Binder design against a Streptomyces Htaa domain-containing protein

The target is an Htaa domain-containing protein from Streptomyces, possibly a single domain of it.

Target sequence: MDAPVRGAWLRAGISRDGGPLVETGHVVWLQSGTLYADSRGFAGRTSYDGDQVTFHHDVGTPGHDVGTLRSEGTRMIETGTNLDGSTFMEVWTPLSAGDGPDGSWSVAGTQTVRVGSHVVHVDAAGGAHFDLTGTMMADVDAAALNEDAYSAAVRGHLFASITGLGVDGY

Starting binder sequence: SFEERVERRVEALEEALPNPDIRIYLLPPQRVGGQEKAEVYVLRGDRLFRMEFYDYDGRIQIHVQELDEAEASEALRRIR

Here is the predicted structure of the unmutated complex.
């Protein structure tokens, strides 16, 4: 399949070595162009070789992940083989994101990706998925219109109000 | 511990938002399929937000959303 250049994906589950599909957390992958963020706490660039994708961990947990992508209806199936020979399958379901806006912001040690009504922010402490609603989205959009940086708008409204990590310059 | 890390985040939130109209509710943590989960609700005026905290390999994952009217009504019944 062609590489996705825009996507908001919620993991339905992961299966290891042909086992049952299990999901116990809340894992979101956002893709905007070649940049992505994963709410598990890593973000960076993607690169493709055919249907094989490499997720480079430029921010957060070091390393990289390699998988093969296949679409199945509206779902995205990611499969791969770990170095120890074990296999995995991740099933991704699309999140409704609307028309936009989309974008990404990288500041040393952090990366934020927005796809419509979804934002994932990754820093040294971990990852956070913001599922914007009408009021929250309007506040972020209004901050952007006042020429605040997109990342600053997320910090200024969502971070200070919600996550408790509201320090200046973050 | 996971609970202590969540509590620290809540305390930081309270300190960063010195607004008497903000109320924060931390529900007892629970384990779902071997994964620890905590729910925190933030009431800011008439807007209610749900923060879901997960522990992924020692790192905190957070899902934040503003609740709609039906969701907020249900959540308020639980956090009374």
């Amino acid at each position: 399949m062609d590489a996705p250049v825009r996507g908001a994906w919620l993991r339905a589950g992961i299966s290891r070595d042909g086992g049952p599909l299990v999901e116990t957390g809340h894992v979101v992958w956002l893709q905007s162009g070649t940049l992505y963020a994963d709410s598990r706490g890593f973000a960076g660039r993607t690169s493709y070789d055919g249907d094989q994708v490499t997720f480079h961990h430029d921010v957060g947990t070091p390393g990289h992940d390699v998988g093969t992508l296949r679409s199945e209806g509206t779902r995205m199936i990611e499969t791969g083989t770990n170095l120890d020979g074990s296999t995995f399958m991740e099933v991704w379901t699309p999140l409704s994101a609307g028309d936009g806006p989309d974008g990404s912001w990288s500041v040393a040690g952090t990366q934020t990706v927005r796809v419509g009504s979804h934002v994932v922010h990754v820093d040294a402490a971990g990852g956070a998925h913001f599922d914007l609603t009408g009021t929250m989205m309007a506040d972020v959009d209004a901050a952007a219109l006042n020429e605040d940086a997109y990342s600053a708008a997320v910090r200024g409204h969502l971070f200070a109000s919600i996550t408790g990590l509201g320090v200046d310059g973050y | 511990s996971f609970e202590e890390r969540v509590e620290r985040r809540v305390e930081a939130l309270e300190e960063a938002l010195p607004n008497p109209d903000i109320r924060i509710y931390l529900l007892p943590p629970q384990r779902v399929g071997g994964q620890e989960k905590a729910e925190v609700y933030v009431l800011r005026g008439d807007r209610l937000f749900r923060m879901e905290f997960y522990d992924y390999d020692g790192r905190i994952q957070i899902h934040v959303q503003e609740l709609d009217e039906a969701e907020a009504s249900e959540a308020l019944r639980r956090i009374r």

All structures and binding effects described here, however plausible, are computed predictions and not measurements.

The first trial makes G33→R + H63→Y in the starting binder, which serves as the parent. Put simply, the pair is predicted to make it hold the target less tightly. In the parent, loop residue G33 grazes target T24, while H63, on the binder's fifth strand, rests against target H26 and H129. The variant has no reliable pose, so its contacts cannot show which larger side chain is responsible. Neither mutation is kept.

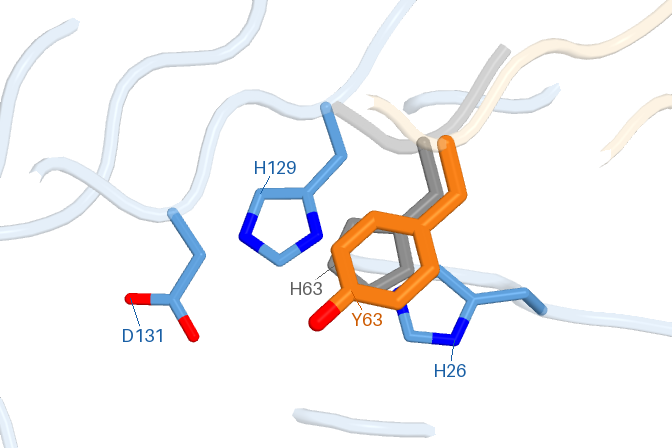
H63→Y beside target H26, H129 and D131, with the old side chain gray, the new one orange and target residues blue. Dashes in these pictures mark polar contacts in a single prediction; the description keeps to bonds found in a majority of the models.

Carrying L17→H + R59→F, the binder is predicted to bind less well than the parent. L17, in a loop, lies against target A160 and S161, and R59, on the fifth strand, hydrogen-bonds to target T61 and the backbone of G41. Histidine makes the first site more polar, and phenylalanine cannot form the bonds at the second. With no dependable pose for the variant, the cause stays open, and the parent stands.

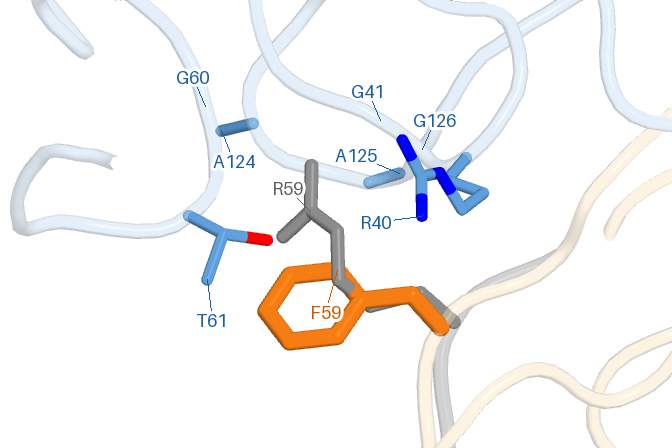
R59→F near target R40, G41, T61 and A124.

For G33→R + Q61→S, the model estimates a large boost in binding. R33 packs against target T24, which glycine only grazed. On the fifth strand, Q61 leaned on target R40, whereas S61 hydrogen-bonds to the backbone of target S39; a short hydroxyl side chain plausibly suits this close approach. Binder L17 and I22 also gain contact with target T163, and P18 with target L165, while binder Q35 loses its hydrogen bond to T24. Neither mutation can take sole credit, and both pass into the new parent.

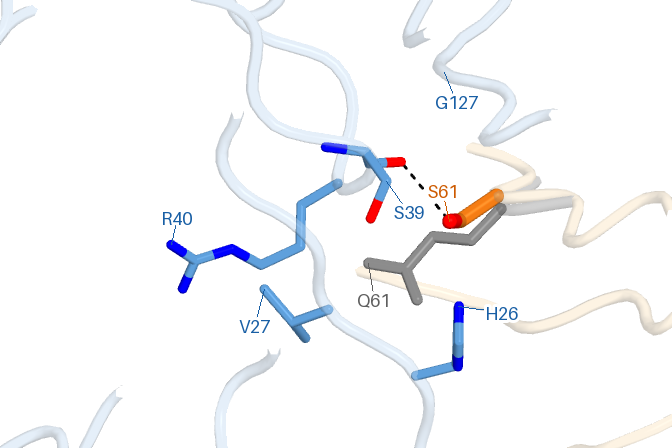
Q61→S among target H26, V27, S39, R40 and G127.

Next comes V32→M + R59→I, and this variant is predicted to bind better. Position 32, on the second strand, only brushes target T24 with either side chain. R59 gives up hydrogen bonds to target T61 and the A124 backbone, and I59 sits lightly by target R40, G41, T61 and G126. Binder E66 gains packing on target M136, but the contacts just acquired by L17, P18 and I22 disappear. These changes do not readily explain the gain, though isoleucine generally favors strands and puts no positive charge near target R40. This variant becomes the parent.

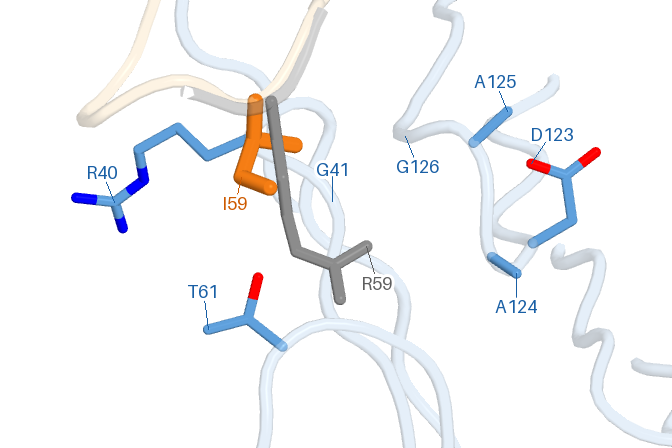
R59→I near target R40, G41, T61 and G126.

A12→R + I59→R is worth a look for its predicted effect, which is weaker binding. Position 12, in the first helix, makes no lasting target contact before or after. The restored R59 packs against target G60 and hydrogen-bonds to T61 and the backbones of D123 and A124, far more than isoleucine does. The contacts therefore do not account for the loss, and added hydrogen bonds are no guarantee of a better design. The parent is retained.

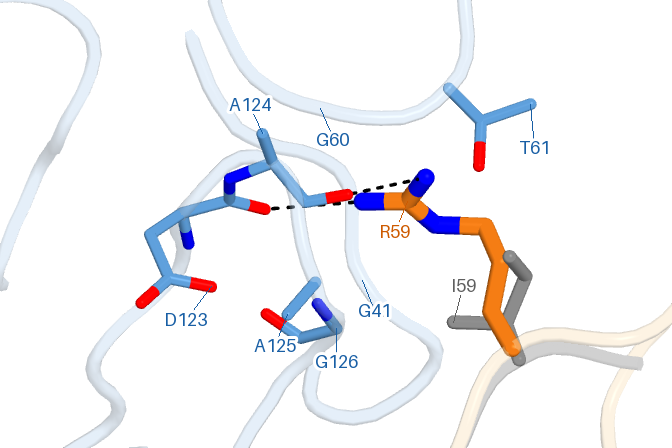
I59→R near target G60, T61, D123 and A124.

In short, A12→R + H63→Y leaves the binder's predicted grip about as it was. This time R12 reaches the backbone of target Y170 with a hydrogen bond, where alanine had no steady partner. Y63 rests against target H26 and H129 just as histidine does, suggesting that another flat ring can serve here, despite the first trial. Neither is carried forward.

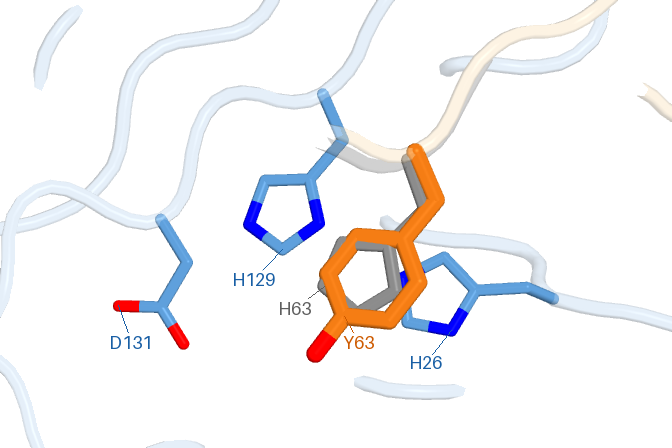
H63→Y against target H26 and H129, with D131 nearby.

With I59→R + Q65→K, predicted binding is essentially unchanged from the parent. R59 again bonds to and packs against target T61. On the same strand, Q65 skims target D131 and M136, while K65 lies against D131, a reasonable charge pairing. Binder E52 and H63 gain hydrogen bonds to target H26, and Q35 meets target G25, but binder R9 loses its bond to the target A125 backbone. Gains and losses may cancel; in neither pairing does restoring R59 improve on the parent, which stays.

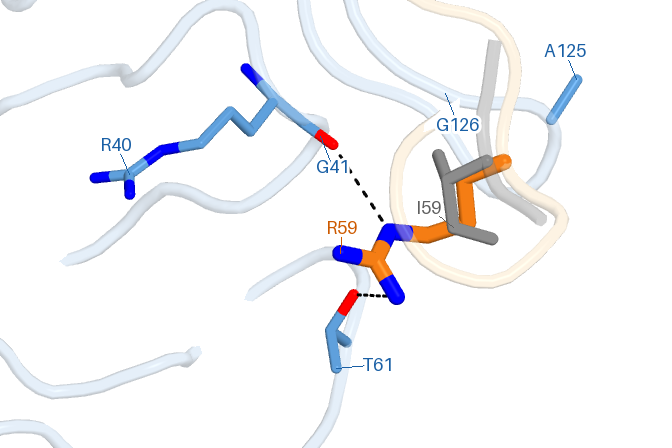
I59→R near target R40, G41, T61 and G126.

The model estimates that R9→F + H63→Y diminishes binding sharply. R9, in the first helix, hydrogen-bonds to the backbone of target A125, which a phenylalanine side chain cannot do. The variant cannot be placed with confidence, so whether Y63 still meets target H26 and H129 is unknown. Since this parent tolerated Y63 alongside R12, suspicion falls on F9. The pair is dropped.

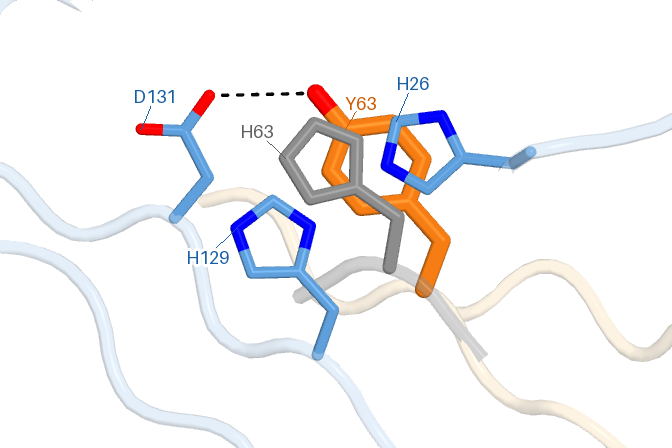
H63→Y beside target H26, H129 and D131.

As for the R5→A + Q35→N variant, it is expected to bind worse. Helix position 5 has no steady target contact in either form. Q35, on the third strand, packs against target T24, but the shorter N35 only grazes T24 and G25, and binder R33 loses its hold on T24 too. Reduced reach toward this target loop is a likely explanation, although an indirect effect of A5 cannot be excluded. The parent remains.

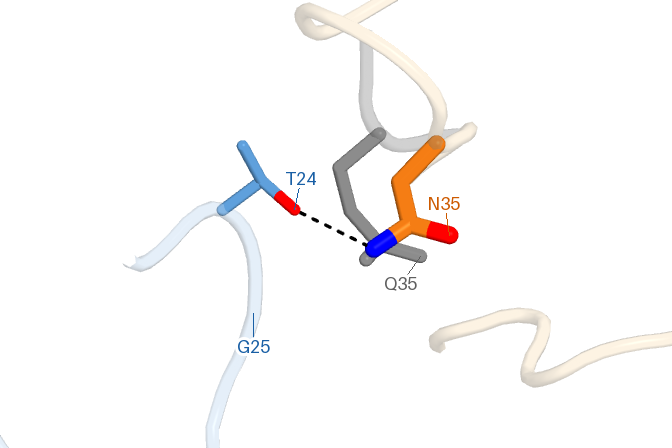
Q35→N next to target T24 and G25.

R9→F + A12→R deserves a look, as it is predicted to impair binding severely. Both sites lie in the first helix, where the parent's R9 bonds to the target A125 backbone and A12 has no regular partner. No trustworthy pose emerges. F9 is now common to two large losses, while its companions, R12 and Y63, were tolerated together. Because the R59 and K65 variant lost the A125 bond without a net penalty, the trouble may be the bulky hydrophobic ring as much as the missing bond. Neither mutation is adopted.

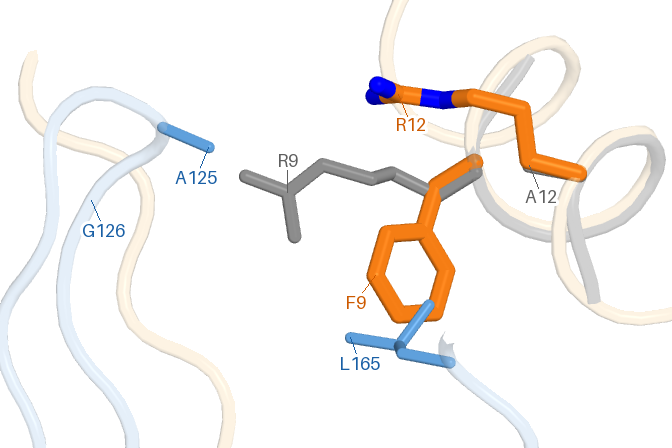
R9→F + A12→R near target A125, G126 and L165, with the variant laid onto the parent's pose.

Put simply, H63→L + Q65→Y makes the modelled binder stick much less tightly. L63 abandons histidine's packing against target H26 and H129 and merely brushes D131. Y65 only skims target M136, so its ring adds little over glutamine. The binder shifts on the target, and its R33 leaves target T24. Leucine may be a poor substitute for a flat ring against these histidines, though Y65 could contribute to the shift. The parent is kept.

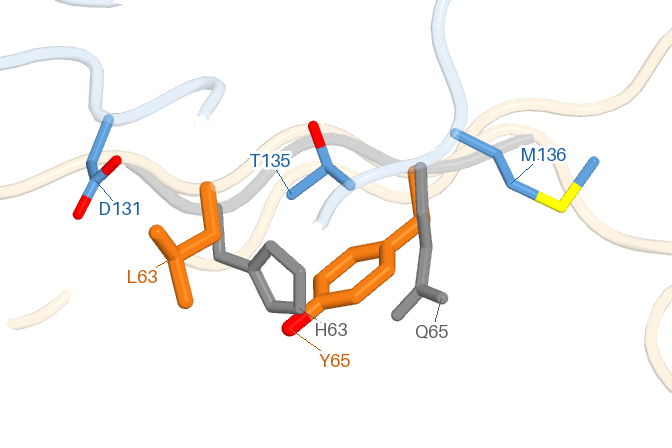
H63→L + Q65→Y near target D131, T135 and M136, with the old binder laid onto the new pose.

Carrying I60→V + S61→A, the binder falls below the parent in predicted binding. V60 preserves the fifth strand's backbone hydrogen bond with target G127. A61, lacking a hydroxyl, loses the bond to the target S39 backbone and makes only glancing contact with S39, R40 and G127. This suggests that serine offers more than small size, although the smaller side chain at 60 may also cost something. Both are set aside.

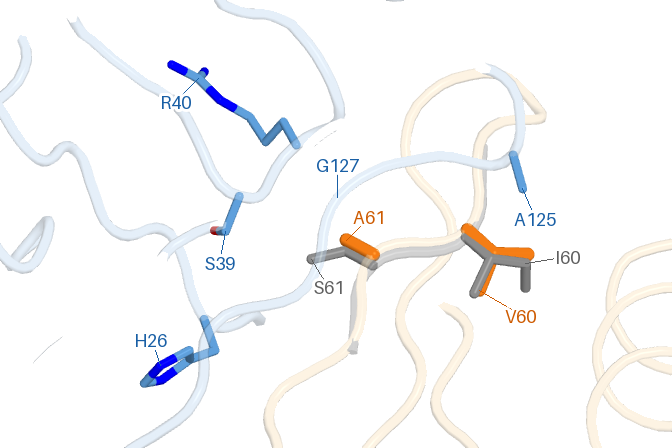
I60→V + S61→A near target S39, R40 and G127.

By the model's estimate, L13→I + Y56→F does not appreciably change binding. In the first helix, I13 keeps leucine's contact with target G164 and adds T163. On the fourth strand, F56 loses tyrosine's hydrogen bond to the target H26 backbone, but still packs against V27 and R40 and adds G25. The ring seems to matter more than its hydroxyl, unless the new packing masks a loss. The parent continues unchanged.

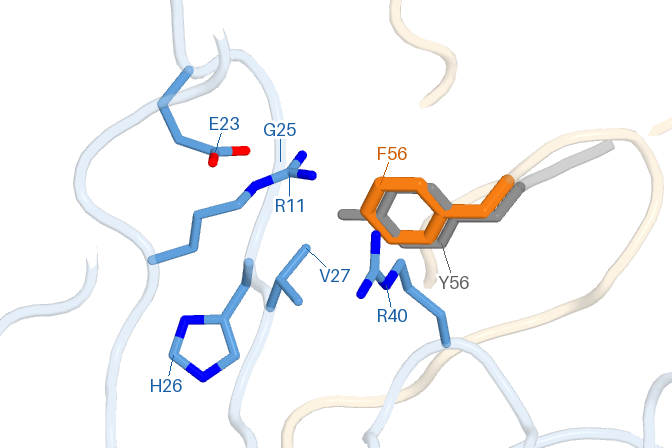
Y56→F among target G25, H26, V27 and R40.

Turning to R44→E + M51→F, this variant is predicted to bind worse. On the third strand, R44 brushes target S161, while E44 brushes L158 instead. On the fourth, M51 packs against target T163, and F51 extends that contact to F159 and I162. The broader hydrophobic contact looks favorable and does not explain the result. Either the charge reversal or the rigid ring could be at fault, and neither is kept.

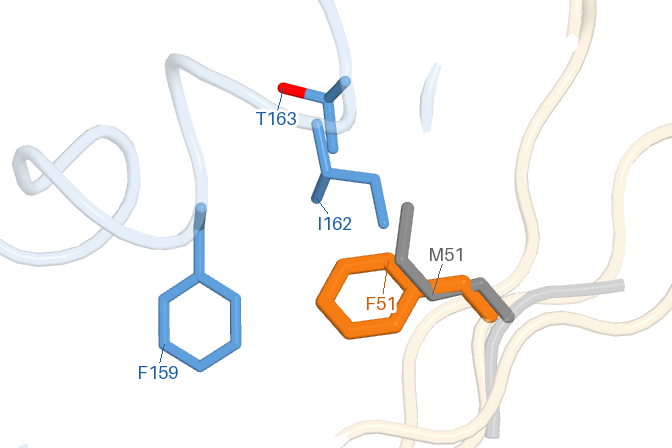
M51→F against target F159, I162 and T163.

F49→W + H63→E merits attention for its computed effect, a large drop in binding. In the parent, F49 on the fourth strand packs against target M136 and I162, and H63 against target H26 and H129. The variant yields no credible pose. Tryptophan might crowd the hydrophobic patch, while glutamate removes the ring at 63 and brings negative charge near target D131. These possibilities cannot be separated, and the parent stays.

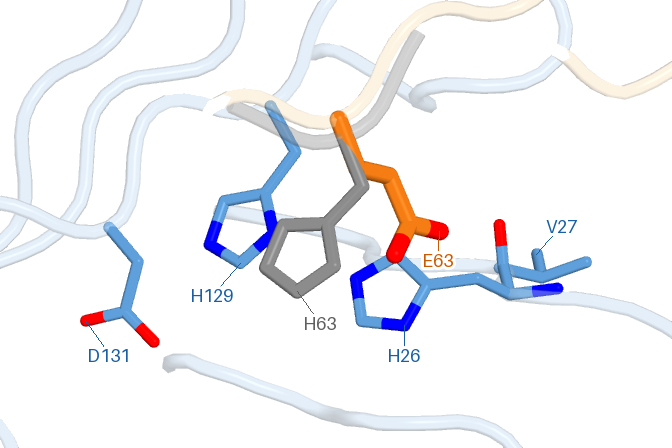
H63→E near target H26, H129 and D131, with the variant laid onto the parent's pose.

In plain terms, R33→F + I62→M loosens the binder's predicted hold. F33 still packs against target T24. M62, on the fifth strand, keeps isoleucine's backbone bonds with target G127 and H129 and its contact with A128. Only binder E66's packing on target M136 is lost, so the contacts explain little. Methionine may support the strand less well than β-branched isoleucine, or phenylalanine may suit the loop less well than arginine. The pair is not retained.

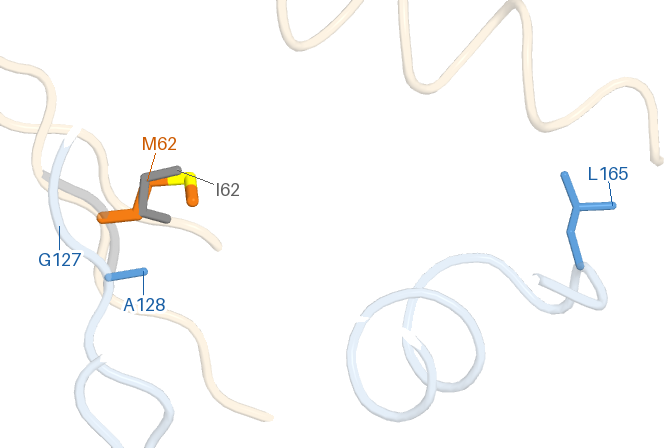
I62→M near target G127, A128 and L165.

The best design overall comes from the fourth trial and carries V32→M + G33→R + R59→I + Q61→S. It is predicted to bind far better than the starting binder, with a confidently modelled interface.

Final binder sequence: SFEERVERRVEALEEALPNPDIRIYLLPPQRMRGQEKAEVYVLRGDRLFRMEFYDYDGIISIHVQELDEAEASEALRRIR

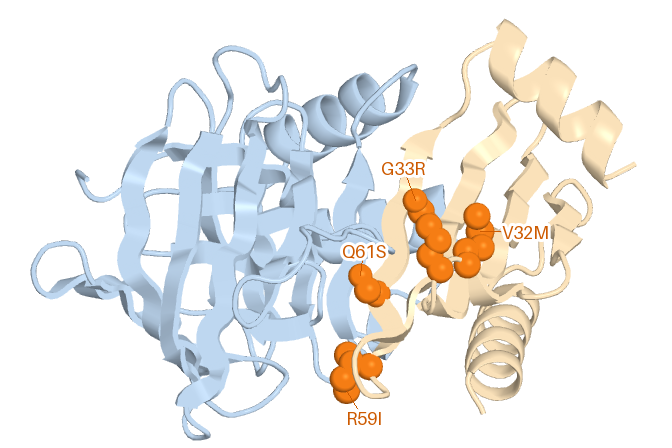
The whole final complex, with the target pale blue, the binder pale orange and side chains that differ from the start as orange spheres.

The predictions favor a binder that pairs a strand with the target's own, through backbone hydrogen bonds from binder I60, I62 and V64 to target G127, H129 and D131. Along that strand they favor β-branched residues, a small hydroxyl side chain at 61 for the target S39 backbone, and a flat ring at 63, histidine or tyrosine, against target H26 and H129. Isoleucine serves at 59, where arginine's extra bonds bring no evident advantage.

Around that strand, the favored design keeps binder R33 and Q35 long enough to reach target T24, aromatic rings at 54 and 56 against target G25 to V27 and R40, and R9 by target A125. Binder F49, M51 and L13 cover target M136 and I162 to G164, while R47 and E66 hydrogen-bond to target T135. The predictions argue most strongly against phenylalanine at 9 and leucine or glutamate at 63, and more tentatively against shortening Q35, removing the S61 hydroxyl or enlarging F49 and M51. Every mutation was tried with a partner, so these preferences for individual positions remain inferences.